# Side-chain swaps in a minibinder against DNA polymerase III subunit delta

Target, DNA polymerase III subunit delta from Atopobiaceae (possibly a single domain): MAKDLLPAYLAVGPDELKRNKMVERLKKRLNELFSAFNLDEFTGSTVDIDVLVSALQTMPMGDSRRIVILREADKLSKAASEVVILYLENPNPTTTLLLTAQTLARTTRLYKAVAKIGEKSVVLCASMKPRELAPYVQKLAASYGLVIDFSAAQELVDRVGDSTTMLDAQVKTLAALSDGQPITTSFVEQHIARVAEVKPWTFLDSLSARNLRRSLELYEILPDKNALGLLTLITTRVRELICAASLKSRGEAAHLATELKKQDWQVREYVKWASAFKPGELERLLFACACCERGLKSGADEKTVMLKLIMQMCGNKYKV

Starting minibinder, 63 residues: MKETYEELFDRLGDEADNLDDVAEVIKDFFKKNGVDPEEMKFLIRYFQKNLKAIKKDRRERRR

Here is the predicted structure of the unmutated complex.
Amino acid sequence: MAKDLLPAYLAVGPDELKRNKMVERLKKRLNELFSAFNLDEFTGSTVDIDVLVSALQTMPMGDSRRIVILREADKLSKAASEVVILYLENPNPTTTLLLTAQTLARTTRLYKAVAKIGEKSVVLCASMKPRELAPYVQKLAASYGLVIDFSAAQELVDRVGDSTTMLDAQVKTLAALSDGQPITTSFVEQHIARVAEVKPWTFLDSLSARNLRRSLELYEILPDKNALGLLTLITTRVRELICAASLKSRGEAAHLATELKKQDWQVREYVKWASAFKPGELERLLFACACCERGLKSGADEKTVMLKLIMQMCGNKYKV
Amino acid sequence: MKETYEELFDRLGDEADNLDDVAEVIKDFFKKNGVDPEEMKFLIRYFQKNLKAIKKDRRERRR
């Protein structure tokens, strides 16, 4: 018996294609002849509470089940959300409610209410992971008869972002421009405009990894180059790396996320990065940050000050 | 014999008055530290574009 639908599901995550795939799978469970009577679709930003309640309570016609689709469940009014939560405490057994949402935190009452319905009631619709994007670009390029180096694919991702639609458009552009030749990093740099907004932490991570080229490239394209603000972020990162080095030296690296009041994934690389700095070097960099602040407040040229600090942060990867 | 990136920056400020000087200083840096043609080419291009900032650092240190 392959008919055991739960009375509710939540498809949550930024991947709209995955969310829509879930919707279409459920719609196919209905007899097409009766689908007009057994399917209701709503959007959370505009839904009328009374209409939604009526749809949830309606009995199926000519089929064993009704399906109610509620898109944008993360945009329900507080009142509508409370009604849905109450409904989920004792759902209509002949109705399957599918909620879809781009973002809904696991700590919300609505998320928890659906999660209680049963095992696998929540379907994660995650974006492609960052490490999957360059291989995806290579596969996409191959489908157009285009060969693209891994480093060129990574550069494309860096310039365009994680939108598979945008990446597809740019791969098509490269295919048209290349005249069948393999795509290099230089070719991407020459022809693909940077549209992805660079996040400050991406720049801070490149400094932490002591990657000079990457750090200089990211610095030039940061959307907000306010030097005092950026210096505050750099200074904070240096202190965090000092903390990581200290905790590692005491065998307490597992406490790093708690100590910094961050999530484990946010600090995953910190101990590794801190290890690339010699004893005392991070403390000297903290002093260098203080000197930079003094210089900026005294009218020193912002770009000059920041370039020197970037060079200091990156050290010399060619040493022992 | 090995230079840090900070020492490279200071040397660019001290010794580079034109685009050719930038290239010469950076080539010498990579001879001393180990050749990486792609990084060397990038840094030459980058600091040639930013020669004004390098020259401002020289002036500020002299004050």

The site comprised two largely helical stretches of the target, Leu212 to Glu220 and Ala300 to Lys319. Nonpolar Leu212, Leu216, Leu307 and Met311 lay among charged residues, including Arg213, Glu220, Lys303 and Lys308. The binder met them mainly through helices 1 and 3. Below, residues numbered above 200 belong to the target, and all others to the binder.

All structures and binding outcomes were predicted by computer, not measured. Each round applied swaps to the incumbent, the best design at that point.

## Round 1: E6S+F42N

Computed binding went down sharply with E6S+F42N, and the starting design stayed. Binder Glu6 in helix 1 had hydrogen-bonded to target Gln312, while Phe42 in helix 3 had rested against Arg213, Leu216 and Glu217. The variant could not be placed reliably. Replacing a broad ring with a small amide plausibly cost nonpolar contact, although neither swap was tested alone.

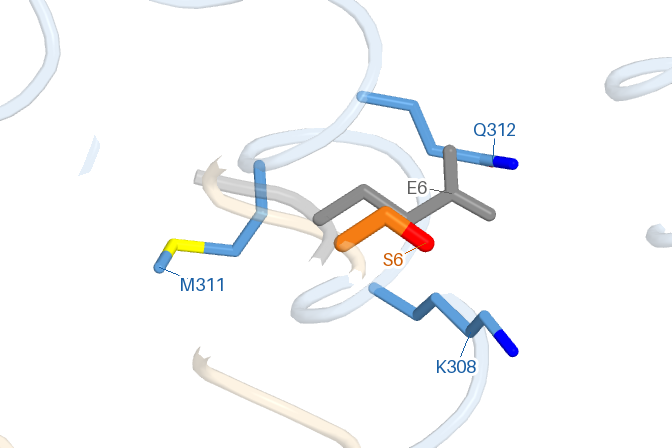
E6S overlaid on the earlier pose, with the old side chain gray, the new one orange, and target Lys308, Met311 and Gln312 blue. Each close-up shows one of several predicted models, with close polar atoms joined by dashes; some don't hold up in repeat predictions, and the text doesn't count them.

## Round 2: E6G+D57H

E6G+D57H was predicted to stabilize the complex, and this variant became the incumbent. Binder Gly6 gave up the hydrogen bond to target Gln312, suggesting that it was dispensable. His57 in helix 3 lay against Thr304, as aspartate had, and binder Phe9 now reached that threonine too. Slightly closer seating may have helped, but the gain could not be assigned to either swap.

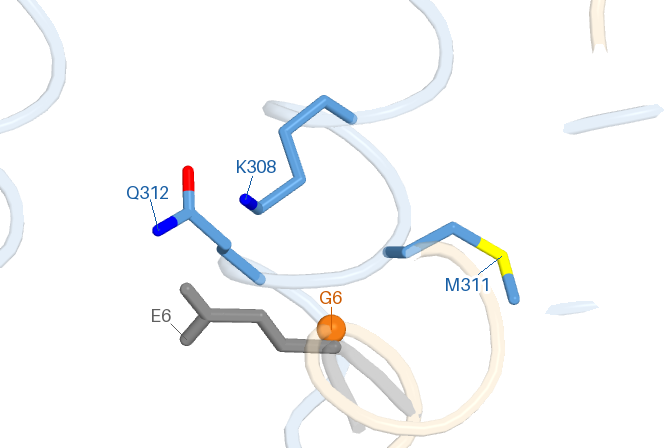
E6G beside target Lys308, Met311 and Gln312.

## Round 3: L19E+E60L

Predicted affinity was essentially unchanged by L19E+E60L, which was not kept. Binder position 19 in helix 2 had no persistent target contact with either side chain. In helix 3, Leu60 leaned on target Ala300 much as glutamate had, so that contact apparently needed no charge. Phe9 lost its contact with Thr304.

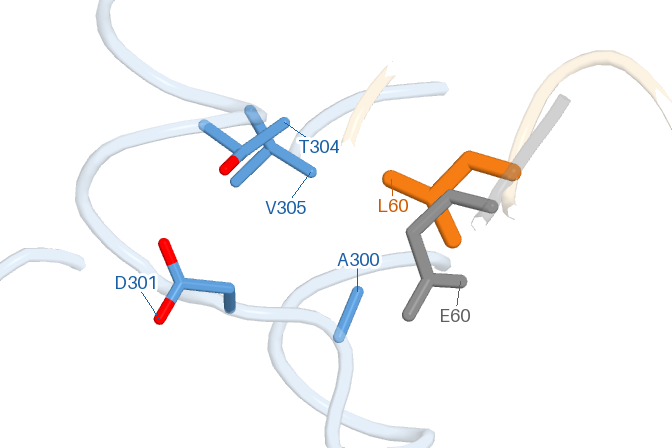
E60L with target Ala300, Asp301, Thr304 and Val305.

## Round 4: D10E+F47D

With D10E+F47D, predicted affinity fell steeply, leaving the incumbent in place. Binder Asp10 in helix 1 had formed a salt bridge with target Lys308, and Phe47 in helix 3 had contacted Met311. No dependable bound arrangement emerged. Because D10E preserved the charge, the likelier cause was a carboxylate replacing an aromatic ring beside nonpolar methionine.

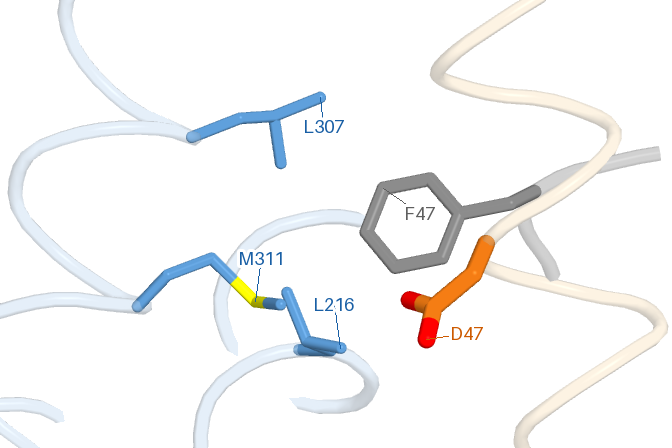
F47D superimposed on the earlier pose, near target Leu216, Leu307 and Met311.

## Round 5: E38Y+F42W+N50T+E60Q

E38Y+F42W+N50T+E60Q was predicted to destabilize the complex and was dropped. Along binder helix 3, Tyr38 gained a hydrogen bond to target Arg213, Trp42 to Glu217, and Gln60 to the Asp301 backbone. Thr50, however, lost the bond that asparagine had made to Lys303. That loss or tryptophan's bulk may have outweighed the additions, since exposed hydrogen bonds compete with water and often contribute little.

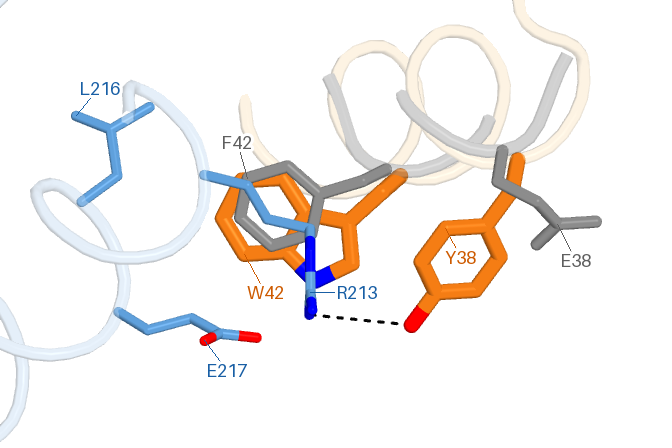
F42W and E38Y with target Arg213, Leu216 and Glu217.

## Round 6: Y5V+F9M+Y46N+E60K

Y5V+F9M+Y46N+E60K sent computed binding far down, so the incumbent stood. In binder helix 1, Tyr5 had nestled against target Leu212, Met311 and Cys314 through Asn316, and Phe9 against Thr304, Leu307, Lys308 and Met311. In helix 3, Tyr46 had covered Leu216 and Leu307 while hydrogen-bonding to Glu220, and Glu60 had touched Ala300. The variant had no credible placement, probably because three rings were removed from the nonpolar patch together.

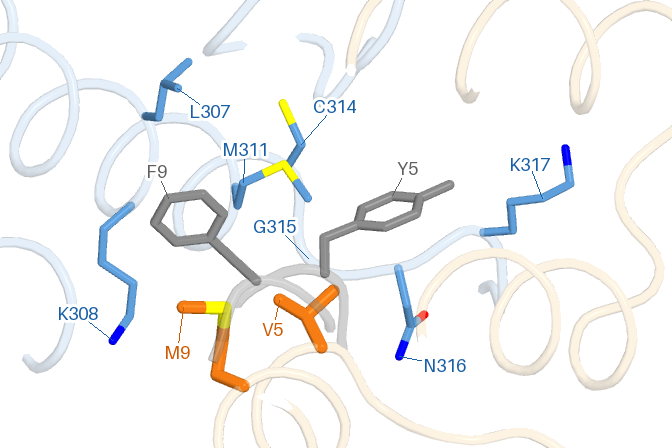
F9M and Y5V overlaid on the earlier pose, with target residues including Leu307, Lys308, Met311 and Cys314.

## Round 7: E3Q+E38R+E39D+A53V

Computed binding held about level after E3Q+E38R+E39D+A53V, and the swaps were not retained. Binder Val53 in helix 3 traded a backbone hydrogen bond to target Thr304 for packing against Lys303, Thr304 and Leu307. The shorter Asp39 lost a salt bridge to Lys317, as did Asp36. Loop residue Gln3 bonded to Asn316 through its backbone, while position 38 still only grazed Arg213. Gains and losses may have cancelled.

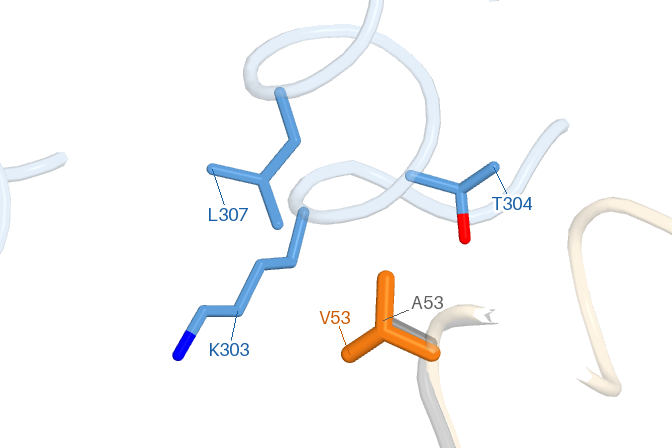
A53V beside target Lys303, Thr304 and Leu307.

## Round 8: K2Y+Y5E+G6S+D10E

K2Y+Y5E+G6S+D10E was predicted to destabilize the complex severely and was discarded. Binder Glu5 stayed against target Met311 and bonded to the Asn316 backbone, but lost tyrosine's contact with Leu212 and its backbone hydrogen bond to Gly315. Glu10 kept the Lys308 salt bridge, Ser6 touched Gln312, and loop residue Tyr2 made no lasting contact. Putting a charge in tyrosine's nonpolar surroundings seemed the most likely liability.

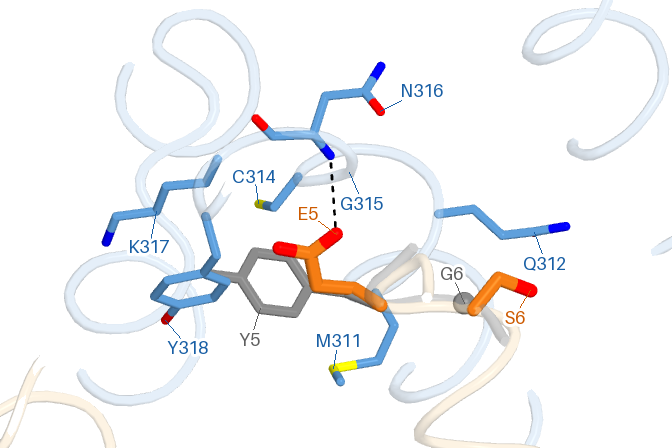
Y5E and G6S with target Met311, Gln312 and Cys314 through Tyr318.

## Round 9: E39W+N50I+A53L+H57E

A large fall in predicted affinity followed E39W+N50I+A53L+H57E, and the incumbent remained. Binder Trp39 lay on target Leu212 and Arg213 instead of pairing with Lys317, and Ile50 could not hydrogen-bond to Lys303. Leu53 and Glu57 both met Asp301, the latter bringing like charges together. The binder shifted, and its Leu43 lost Leu212, suggesting that the remodelled helix 3 fitted its former position poorly.

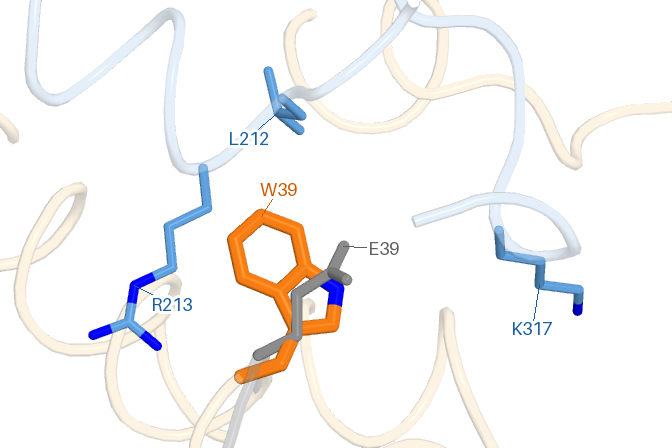
E39W near target Leu212, Arg213 and Lys317.

## Round 10: G6F+F9A+E39Q+N50Y

Under G6F+F9A+E39Q+N50Y, computed binding went down drastically, and nothing was carried forward. The swaps removed the binder's Phe9 ring, the Glu39 charge that had paired with target Lys317, and the Asn50 amide that had bonded to Lys303. The modelled complex was too uncertain to define new contacts. A phenylalanine at position 6 apparently could not make up for these losses.

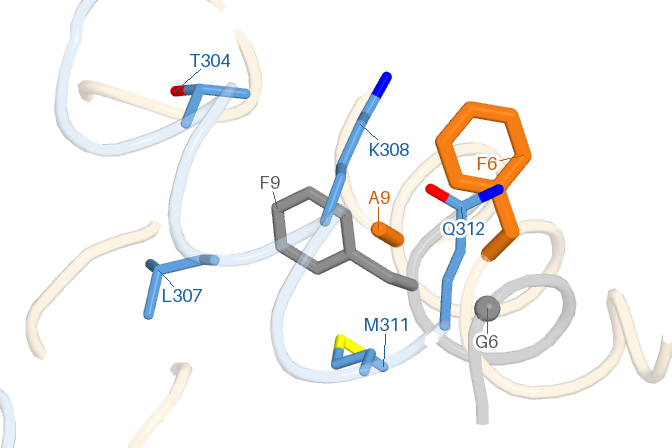
F9A and G6F with target Thr304, Leu307, Lys308, Met311 and Gln312.

## Round 11: K2E+E3Q+F9M+A53V

Predicted affinity fell with K2E+E3Q+F9M+A53V, so the incumbent was kept. Binder Met9 retained target Lys308 and Met311 but no longer reached Thr304 or Leu307. Val53 packed as in round 7, and loop residues Glu2 and Gln3 had no stable partners. Since E3Q and A53V had appeared in a neutral round, the comparison suggested that flexible methionine was an incomplete substitute for the flat ring.

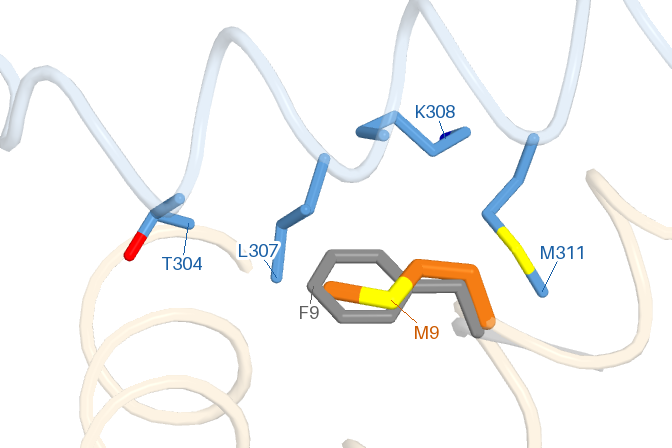
F9M beside target Thr304, Leu307, Lys308 and Met311.

## Round 12: L8I+N50Q

L8I+N50Q was predicted to destabilize the complex greatly and was set aside. Binder Ile8 in helix 1 brushed target Met311 as leucine had, and Gln50 preserved the hydrogen bond to Lys303. The contacts did not explain so large a loss. Isoleucine's branching near the helix backbone or glutamine's extra flexibility may have contributed.

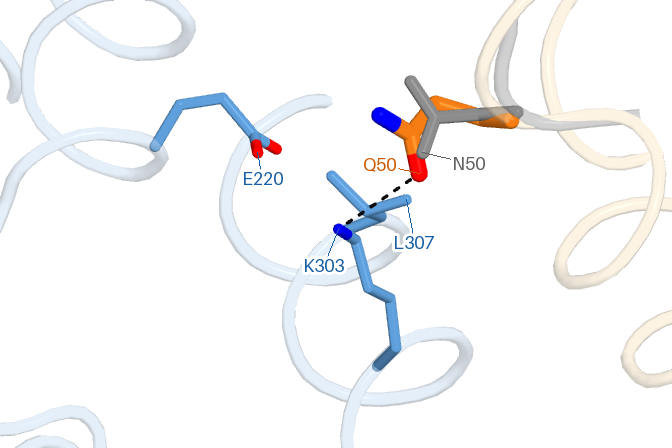
N50Q with target Glu220, Lys303 and Leu307.

## Round 13: Y5W+F9E

Y5W+F9E drove computed binding far below that of the incumbent, which stayed. Binder Tyr5 and Phe9 had both lain against target Met311, and their replacements yielded no trustworthy complex. Burying glutamate there would probably be costly, and the larger tryptophan may have fitted poorly, but the effects could not be separated.

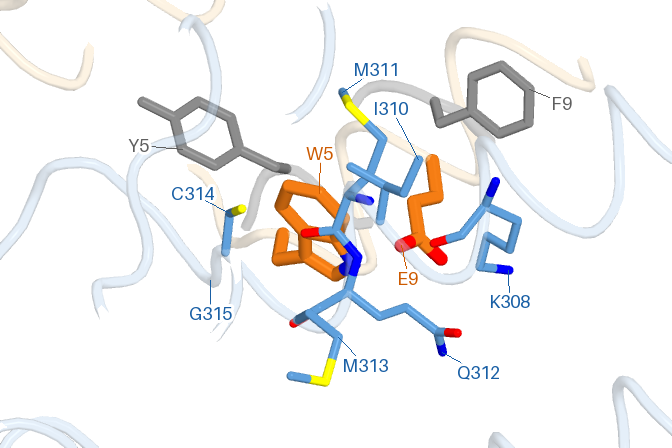
Y5W and F9E superimposed on the earlier pose, with target Lys308 and Ile310 through Gly315.

## Round 14: Y5F+F30Y+E38I+E39K

For Y5F+F30Y+E38I+E39K, predicted affinity fell heavily, and the incumbent was unchanged. Binder Phe30 in helix 2 and Glu38 had made little or no target contact. Y5F removed a hydroxyl from a well-packed ring, while E39K reversed a charge near target Lys317 and Arg213. Either might have mattered, but without a reliable bound structure the cause remained open.

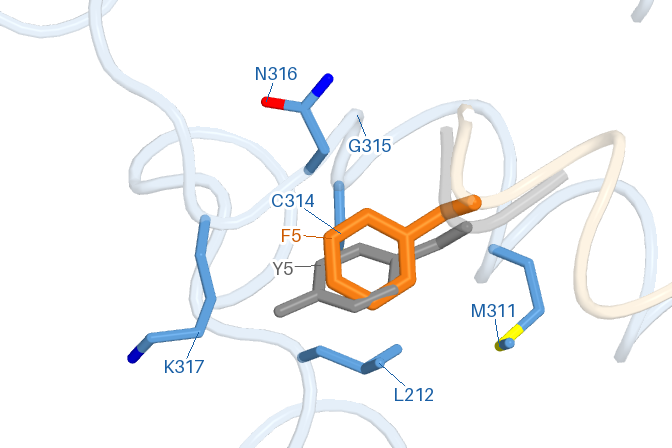
Y5F overlaid on the earlier pose, near target Leu212, Met311 and Cys314 through Lys317.

## Round 15: F29Y+E39L+M40E+R58K

Predicted affinity rose with F29Y+E39L+M40E+R58K, and all four swaps entered the incumbent. Binder Leu39 exchanged the salt bridge with target Lys317 for packing against Arg213, whose side chain offers a nonpolar stem. Positions 29 in helix 2 and 40 and 58 in helix 3 had no sustained target contact before or after. Leu39 was thus the most visible explanation, although indirect effects of the others were possible.

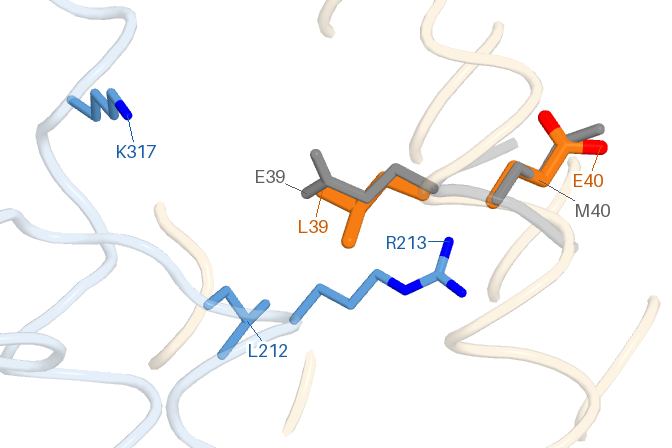
E39L and M40E with target Leu212, Arg213 and Lys317.

## Round 16: F42Y+L43M+Y46L+E60H

F42Y+L43M+Y46L+E60H was predicted to destabilize the complex strongly and was not adopted. In binder helix 3, Leu46 lost tyrosine's contact with target Leu307 and its hydrogen bond to Glu220, while His60 disengaged from Ala300 and Asp301. Tyr42 added hydrogen bonds to Glu220 and the Glu217 backbone, Met43 reached Met311, and salt bridges formed elsewhere. These additions apparently could not replace what was lost, perhaps chiefly the Tyr46 ring.

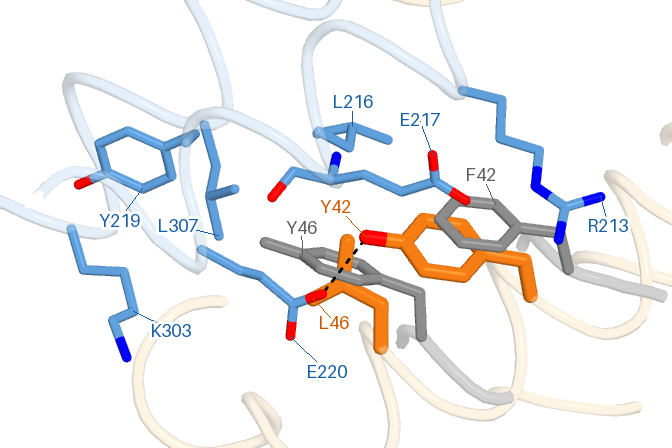
F42Y and Y46L with target residues including Leu216, Glu217, Glu220 and Leu307.

## The final design

The best design came from round 15 and carried E6G+F29Y+E39L+M40E+D57H+R58K. Its predicted affinity was far above that of the starting design, and its interface was modelled with confidence.

Final sequence: MKETYGELFDRLGDEADNLDDVAEVIKDYFKKNGVDPELEKFLIRYFQKNLKAIKKHKRERRR

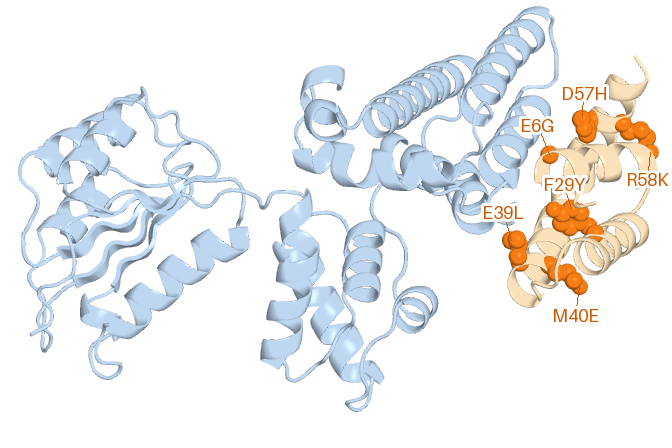
The final complex, with the target pale blue, the binder pale orange, and side chains that differ from the start as orange spheres.

## What the predictions favored

The predictions favored aromatic side chains over target Leu212, Leu216, Leu307 and Met311. Binder Tyr5, Phe9, Phe42, Tyr46 and Phe47 supplied them, supported by Leu8 and Leu43. Every variant that altered one of these rings lost computed binding, even with another aromatic in its place, although other swaps were always present.

Around this core, the favored design paired binder Asp10 with target Lys308, Lys56 with Asp301, and the Tyr46 hydroxyl with Glu220. It also kept the short amide of Asn50 at Lys303, and all replacements there occurred in losing rounds. Gains came with changes at the margins, including tiny Gly6, nonpolar Leu39 and His57, none tested alone.

The predictions argued against shrinking the core rings, placing acids at binder positions 5, 9 or 47, and accepting extra hydrogen bonds or salt bridges at the expense of nonpolar packing.